Biochemist: The target is a CinA family protein from Lachnospiraceae, possibly a single domain of it: MQQADVLASLLIKGHITVTTAESATAGMIASLLADTPGMSECMGEAYVTYSEDAKKKLLGVKQETLDKYTVYSHEVAAEMAEGARKASGADLALSVTGVAGPGGGTSECPVGTCYVGASYKGNVITRKYVFSGDRRSVRRKAARMAITLGIAIILDEKEKI

The starting design is a 63-residue minibinder: RDGYVVKLGEKLQLELDRVLEKGDKKEVKKLLKKWKKLFKKEKDKEAKEMIRIMIRVLKVAFN

Here is the predicted structure of the unmutated complex.
Amino acid sequence: MQQADVLASLLIKGHITVTTAESATAGMIASLLADTPGMSECMGEAYVTYSEDAKKKLLGVKQETLDKYTVYSHEVAAEMAEGARKASGADLALSVTGVAGPGGGTSECPVGTCYVGASYKGNVITRKYVFSGDRRSVRRKAARMAITLGIAIILDEKEKI
Amino acid sequence: RDGYVVKLGEKLQLELDRVLEKGDKKEVKKLLKKWKKLFKKEKDKEAKEMIRIMIRVLKVAFN
């Protein structure tokens, strides 16, 4: 049983549709969700946006946001998730932007830094993580964490708990 | 605070991955008890919320 199966069960039982906005994970979130039978009813499309131009073109990420906060930021992760939700019409969108390595890190944004977002019914949450491990491990951990965030935002009853 | 919550999240995820792979109900019950204790002791709002969510995930996964 994987976190993807848990999220998929919530989506199927709740008739909740999902999309993804993926950079470094390159479709891994969507792939993990697709492993659960019945997900074809919940997931119509997903977006792989490796370039900043793709993020703007497909998801409506603003150039101003990229300039001000960089591509590795809470703000870009939020706009990726919101943009994917709006473009697809899905109820839930999950996003990841980050530095999987081995290169591309800085002292302020080291290799392993990933910003994960979820957008659901007008709420957007993001989290920053710095995962350890090689490029494949970072990508896998980021994808799993995005799925966990998706579970969280669905279970949230607007501060009732 | 970001560093603490991030490290906690990674730790909880690794523990979850281990029990999900094995599927041993005894290990799941042990982990659930451990996380419930951690939840009660935790004072950081963001960390407490993460623990709460992981407890819910664990329960749903093995229900």
């Amino acid at each position: 049983m994987q976190q993807a199966d848990v999220l998929a069960s919530l989506l199927i039982k709740g008739h909740i549709t999902v999309t993804t906005a993926e950079s470094a994970t390159a479709g891994m979130i969507a792939s993990l969700l697709a492993d659960t039978p019945g997900m074809s009813e919940c997931m119509g499309e997903a977006y792989v946006t490796y370039s900043e131009d793709a993020k703007k073109k497909l998801l409506g990420v603003k150039q101003e946001t990229l300039d001000k906060y960089t591509v590795y930021s809470h703000e870009v992760a939020a706009e990726m998730a919101e943009g994917a939700r709006k473009a697809s019409g899905a109820d839930l969108a999950l996003s990841v932007t980050g530095v999987a390595g081995p290169g591309g890190g800085t002292s302020e944004c080291p290799v392993g830094t990933c910003y994960v977002g979820a957008s659901y019914k007008g709420n957007v949450i993001t989290r920053k993580y710095v995962f350890s491990g090689d490029r494949r491990s970072v990508r896998r951990k980021a994808a799993r964490m995005a799925i966990t965030l998706g579970i969280a935002i669905i279970l949230d009853e607007k501060e009732k708990i | 605070r970001d560093g603490y919550v991030v490290k906690l999240g990674e730790k909880l995820q690794l523990e979850l991955d281990r029990v999900l792979e094995k599927g041993d109900k005894k290990e799941v019950k042990k982990l659930l008890k451990k996380w419930k204790k951690l939840f009660k002791k935790e004072k950081d709002k963001e960390a407490k919320e993460m623990i709460r969510i992981m407890i819910r995930v664990l329960k749903v996964a093995f229900n």

What is the site like?

Structural biologist: It combines the target's N-terminus, a strand from R127 to F131, and helical residues from K141 to E159, mixing charged and nonpolar side chains. The starting binder has no reliable placement. Nothing here was made or assayed; all structures and binding effects are predictions.

Biochemist: What does E10Y+D17Q do, in the binder's first helix?

Structural biologist: Computed binding goes down. Both acids become neutral, but neither version docks convincingly, so contacts cannot explain it.

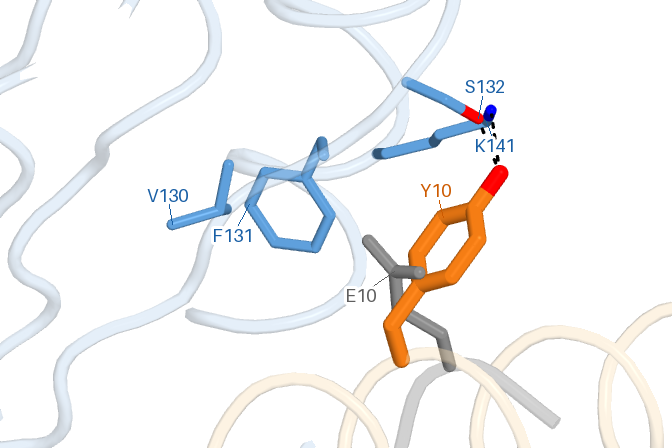
E10Y near target V130, F131, S132 and K141, with the old side chain gray, the new one orange and target residues blue. Here and below, any dashes link polar atoms that lie close in one sampled model; only those that persist from model to model count as bonds in the text.

Biochemist: And E10R alone?

Structural biologist: The modelled interface deteriorates. The charge is reversed, and the binder's placement remains uncertain.

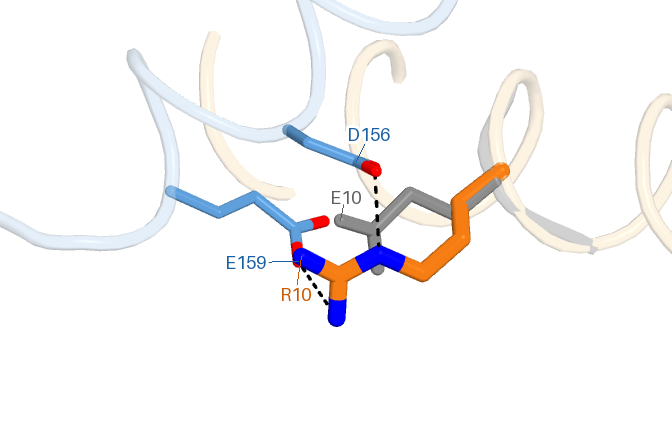
E10R with target D156 and E159, the old binder overlaid on the new pose.

Biochemist: What about D17W?

Structural biologist: Computed binding is about the same. A large aromatic ring replaces a small acid without settling the binder.

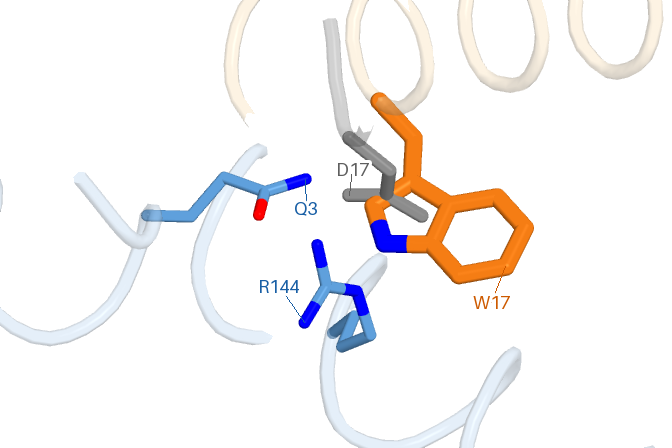
D17W beside target Q3 and R144.

Biochemist: How does E10K fare?

Structural biologist: Computed binding goes down, as with arginine. There is still no trustworthy pose to interpret.

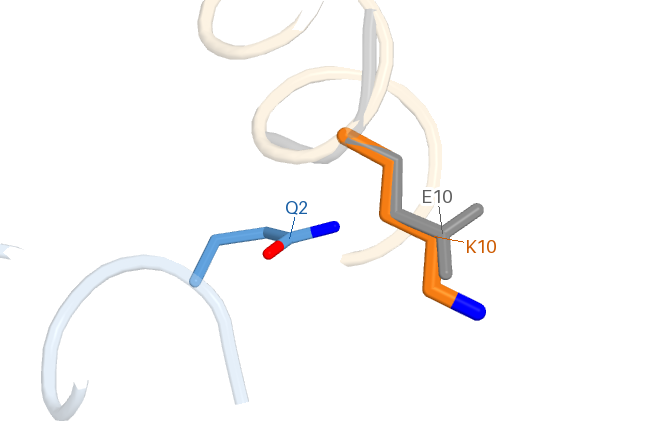
E10K with target Q2, the old binder overlaid on the new pose.

Biochemist: And E10S?

Structural biologist: The modelled interface hardly changes. A small polar residue leaves the docking unresolved, and the starting design stays the current lead.

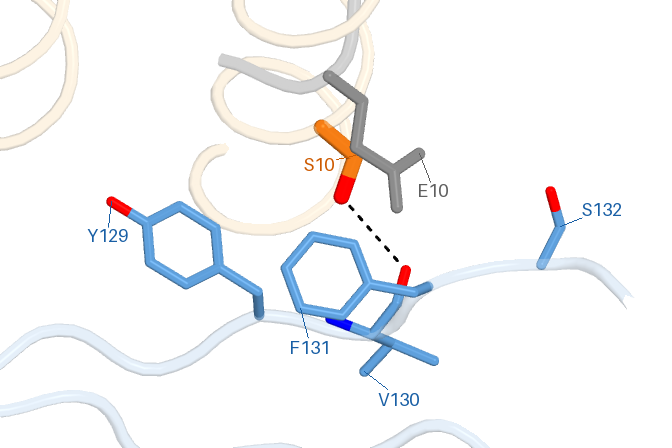
E10S near target Y129, V130, F131 and S132.

Biochemist: In the third helix, what does R56N+V57M do?

Structural biologist: The modelled interface deteriorates. One substitution removes a charge and the other lengthens a nonpolar side chain, but no dependable contacts show which matters.

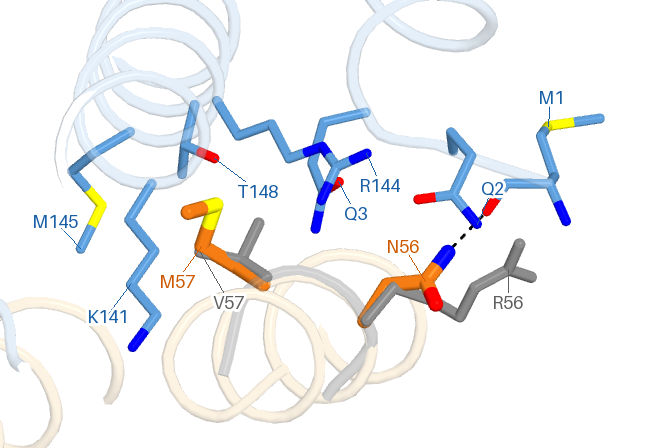
R56N+V57M with target M1, Q3, K141, R144, M145 and T148, the old binder overlaid on the new pose.

Biochemist: And R56K?

Structural biologist: Computed binding goes up, making this the current lead. The binder now has a defined pose, with K56 lying against target L155 and forming salt bridges to target D156 and E159. Arginine is also positive, so lysine's slimmer tip may simply fit better.

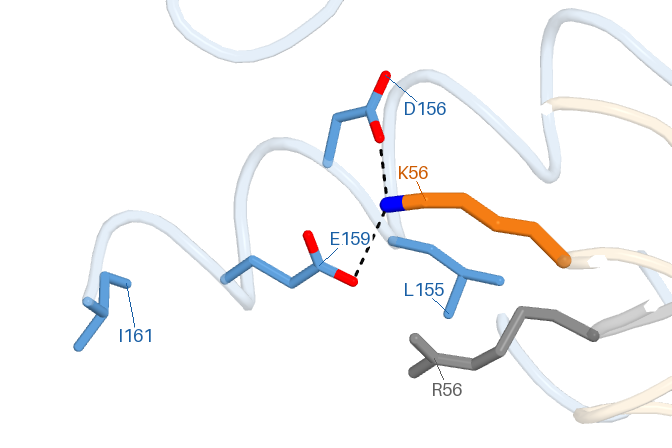
R56K beside target L155, D156, E159 and I161.

Biochemist: Building on that, what about E10Y+M50I?

Structural biologist: Computed binding goes down sharply, and the pose becomes unreliable. Binder E10 had a hydrogen bond to target S132 and a salt bridge to K141, while binder M50 rested on target Y129 and M145. Tyrosine cannot supply that charge, though either substitution could be responsible.

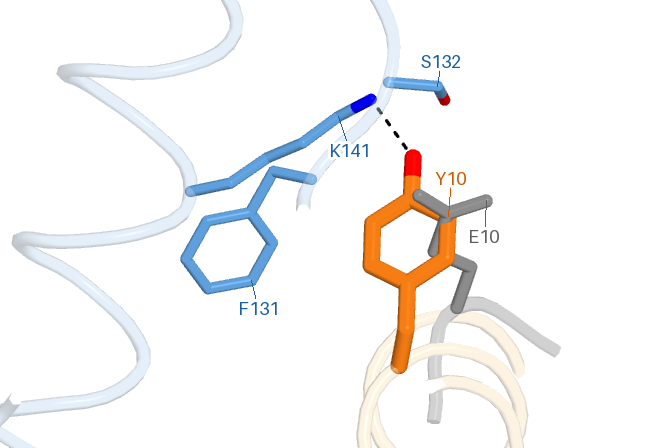
E10Y near target F131, S132 and K141.

Biochemist: What happens with E49N, in the third helix?

Structural biologist: The modelled interface deteriorates. The glutamate paired with target R127, whereas asparagine finds no lasting partner. Contacts also shift around binder Q13, D17 and M50, but the lost salt bridge is the likeliest cause.

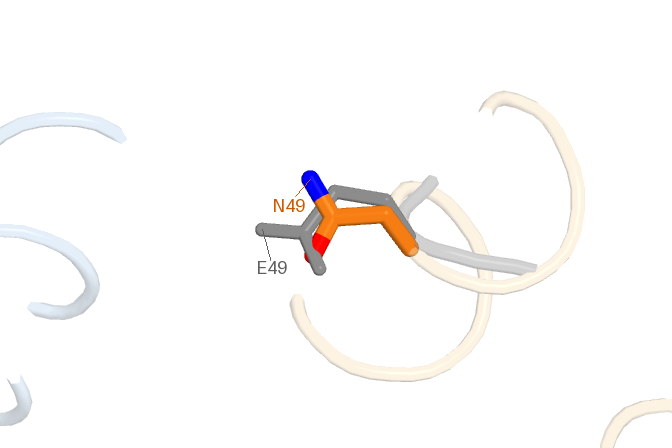
E49N, the old binder overlaid on the new pose, with no target residue near enough to draw.

Biochemist: And V6A+E10K?

Structural biologist: Computed binding goes down steeply, with no credible docking left. Binder V6 had leaned on target V130, and lysine replaces the acid that paired with target K141. Repulsion is plausible, but this step cannot separate the substitutions.

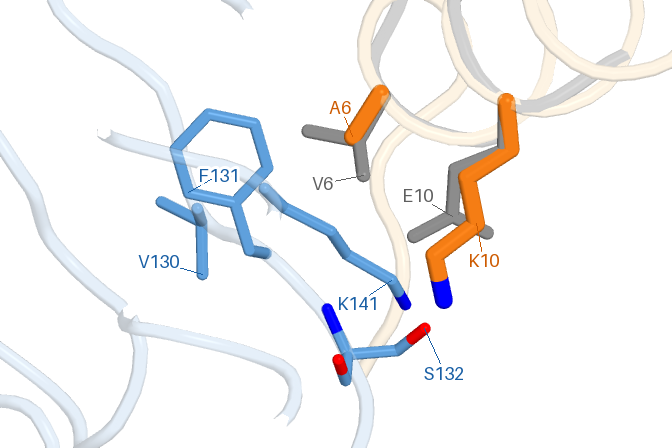
V6A+E10K overlaid on the earlier design's pose, with target V130, F131, S132 and K141.

Biochemist: How about E49D+M50F?

Structural biologist: The modelled interface improves, and both substitutions enter the current lead. The shorter aspartate keeps the salt bridge to target R127, and phenylalanine takes over methionine's packing on target M145. Binder Q13 also gains contact with target M145 and T148, and binder L20 with target Q3. The credit cannot be divided.

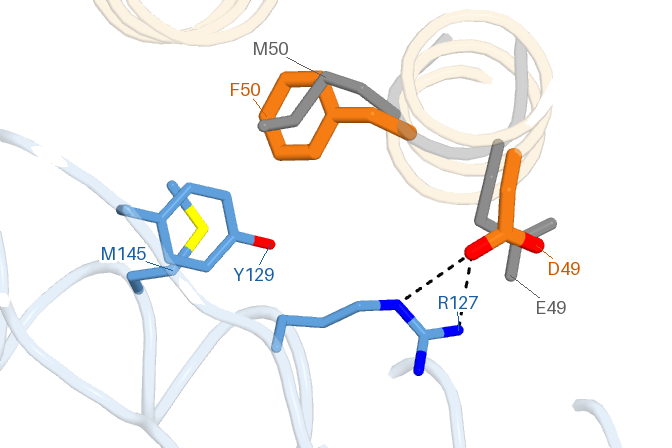
E49D+M50F beside target R127, Y129 and M145.

Biochemist: What does D49N+K56R do?

Structural biologist: The modelled interface deteriorates badly, and the pose is lost. Binder D49 had paired with target R127, and K56 with target D156 and E159. Asparagine at 49 and arginine at 56 each fared worse in earlier comparisons, so both may contribute.

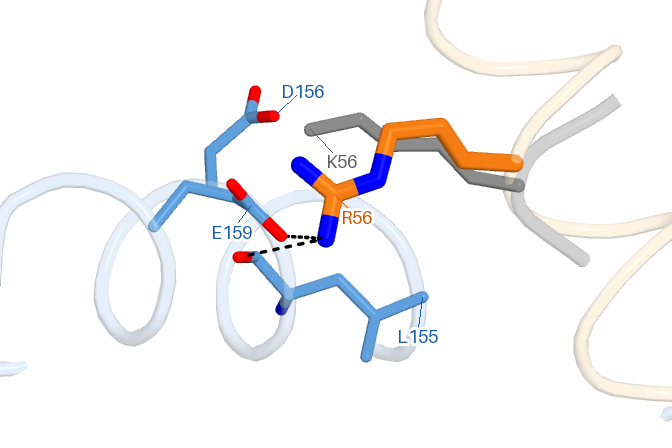
K56R beside target L155, D156 and E159.

Biochemist: And E10N?

Structural biologist: Computed binding goes down. Glutamate hydrogen-bonded to target S132, including its backbone, and paired with K141; asparagine only grazes target V130 and F131. Binder L20 and F62 also lose target M1. This position probably needs glutamate's reach and charge.

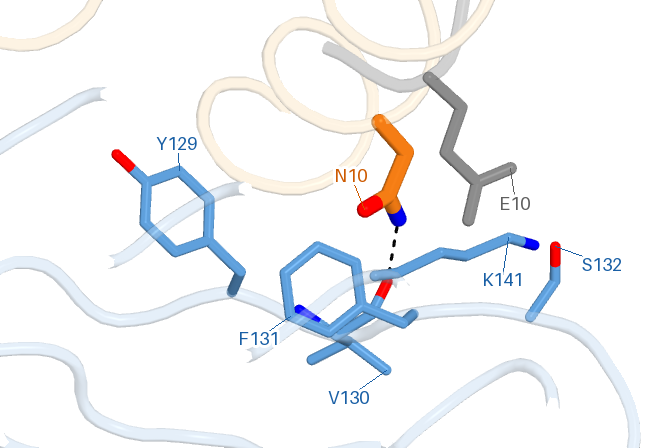
E10N near target Y129, V130, F131, S132 and K141.

Biochemist: What about V6A alone?

Structural biologist: Computed binding holds about level, so valine stays. Alanine contacts target F131 instead of V130, while binder D2 and V5 pick up target K128 and Y129, perhaps compensating. This suggests E10K drove the earlier paired loss.

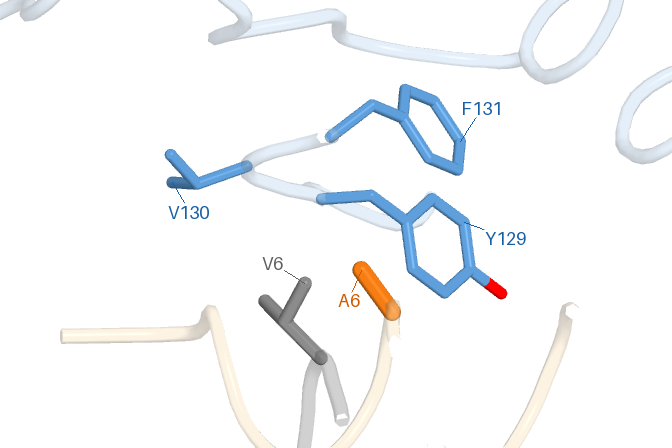
V6A beside target Y129, V130 and F131.

Biochemist: How does Q13L fare, in the first helix?

Structural biologist: Computed binding goes up greatly, and leucine joins the current lead. Glutamine hydrogen-bonded to target Q3 and T148 and rested on R144 and M145. Leucine gives up those bonds and nestles against target K141, R144 and M145, while binder V6 and E10 gain packing. The methionine and the carbon stems of those basic residues likely form a greasy patch that suits leucine.

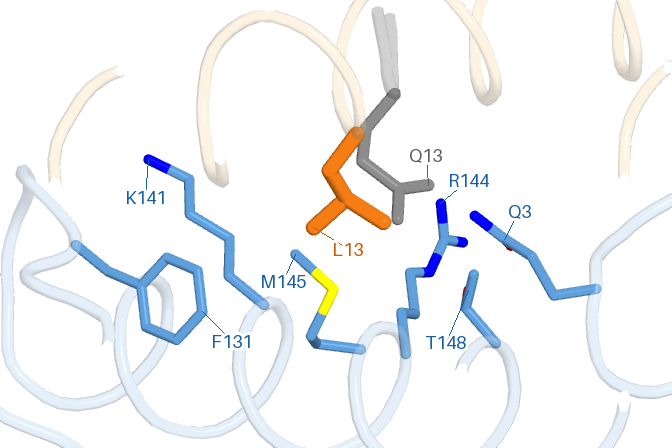
Q13L among target Q3, F131, K141, R144, M145 and T148.

Biochemist: And R1S, at the binder's N-terminus?

Structural biologist: The modelled interface deteriorates markedly. Neither residue has a stable target contact, so there is no direct explanation. Elsewhere, binder E10 loses packing on target K141, and binder E46 and F50 lose contacts with target R127.

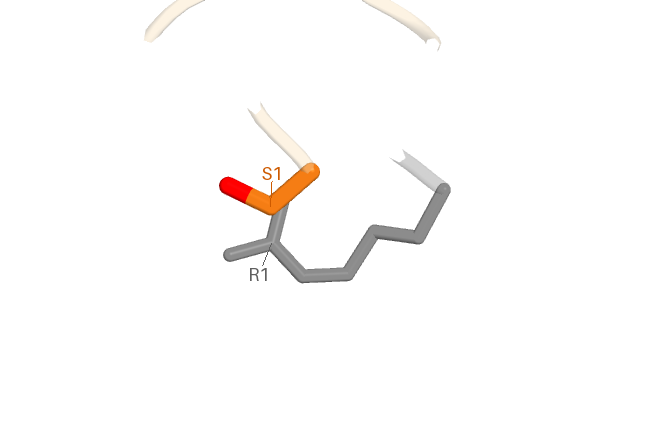
R1S, the old binder overlaid on the new pose, with no target residue near enough to draw.

Biochemist: What comes of E21K+R52L?

Structural biologist: Computed binding goes down heavily, and the placement turns uncertain. Binder E21 only brushed target M1, whereas binder R52 had a salt bridge to target D156. Losing that bridge is the more obvious suspect, but neither substitution is isolated.

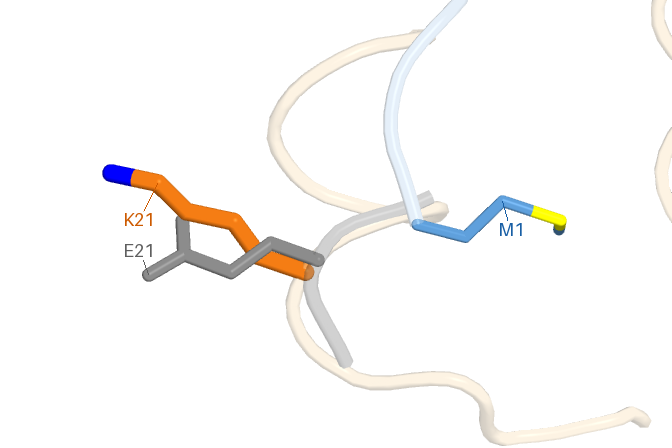
E21K overlaid on the earlier design's pose, with target M1.

Biochemist: And F50V+V60Y, both in the third helix?

Structural biologist: The modelled interface improves, giving a new current lead. Binder F50 lay against target R127, Y129 and M145; valine has no consistent contact, though binder M54 now meets M145. At position 60, valine touched target L155, and tyrosine also covers the target's V6 and L10. Binder V6 gains a backbone hydrogen bond to target V130. Tyrosine's wider nonpolar coverage may explain the gain, but the substitutions arrive together.

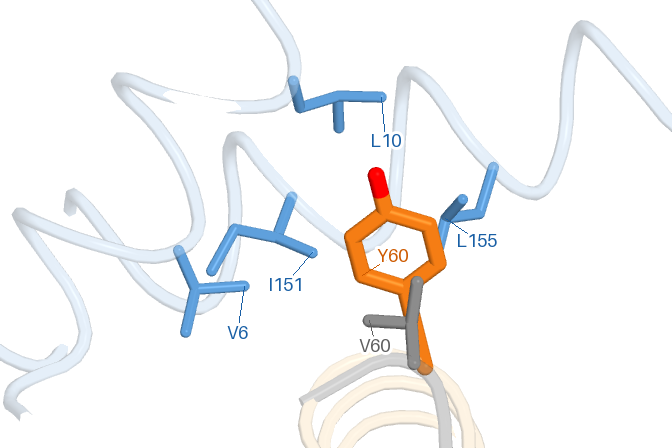
V60Y beside target V6, L10, I151 and L155.

Biochemist: What does G9V do, in the first helix?

Structural biologist: Computed binding goes down by a wide margin. Glycine scarcely reached target Y129 and M145, and valine presses on both. However, binder V6 loses its packing on target K128 and Y129 and its backbone bond to V130. The added bulk probably wedges the helix away from the strand.

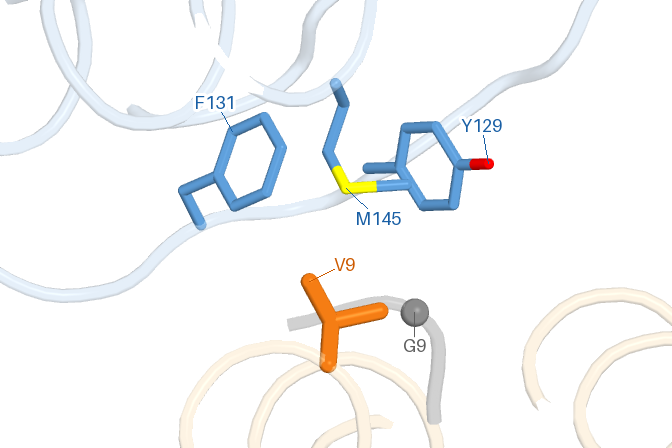
G9V beside target Y129, F131 and M145.

Biochemist: Which design is best overall?

Structural biologist: The one carrying Q13L+E49D+M50V+R56K+V60Y, whose modelled interface is confident and greatly improved over the start: RDGYVVKLGEKLLLELDRVLEKGDKKEVKKLLKKWKKLFKKEKDKEAKDVIRIMIKVLKYAFN

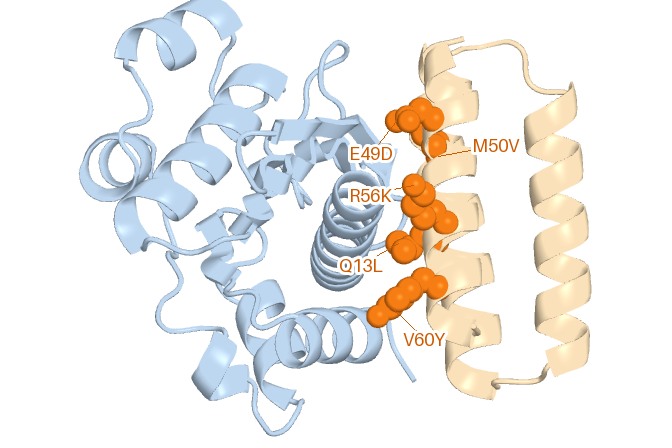
The final complex, with the target pale blue, the binder pale orange and side chains that differ from the start as orange spheres.

Biochemist: So what does this target want from a binder?

Structural biologist: The predictions favor two helices with nonpolar packing flanked by matched charges. The first wants leucine at 13 against target K141, R144 and M145, glutamate at 10 for target S132 and K141, and glycine at 9, apparently letting binder V6 approach the strand. Binder D17 and L20 extend contact toward the target's N-terminus.

On the third helix, the predictions favor an acid at 49 for target R127 and lysine at 56 for target D156 and E159. Less certain are arginine at 52 for target D156 and tyrosine at 60, paired with valine at 50, over target V6, L10 and L155. Binder I53, M54 and V57 supply further nonpolar packing, though none is varied alone.

They argue against neutralizing positions 10 or 49, reversing the charge at 10, returning to arginine at 56, or crowding position 9. They also favor keeping binder R1, even though it has no lasting contact with the target.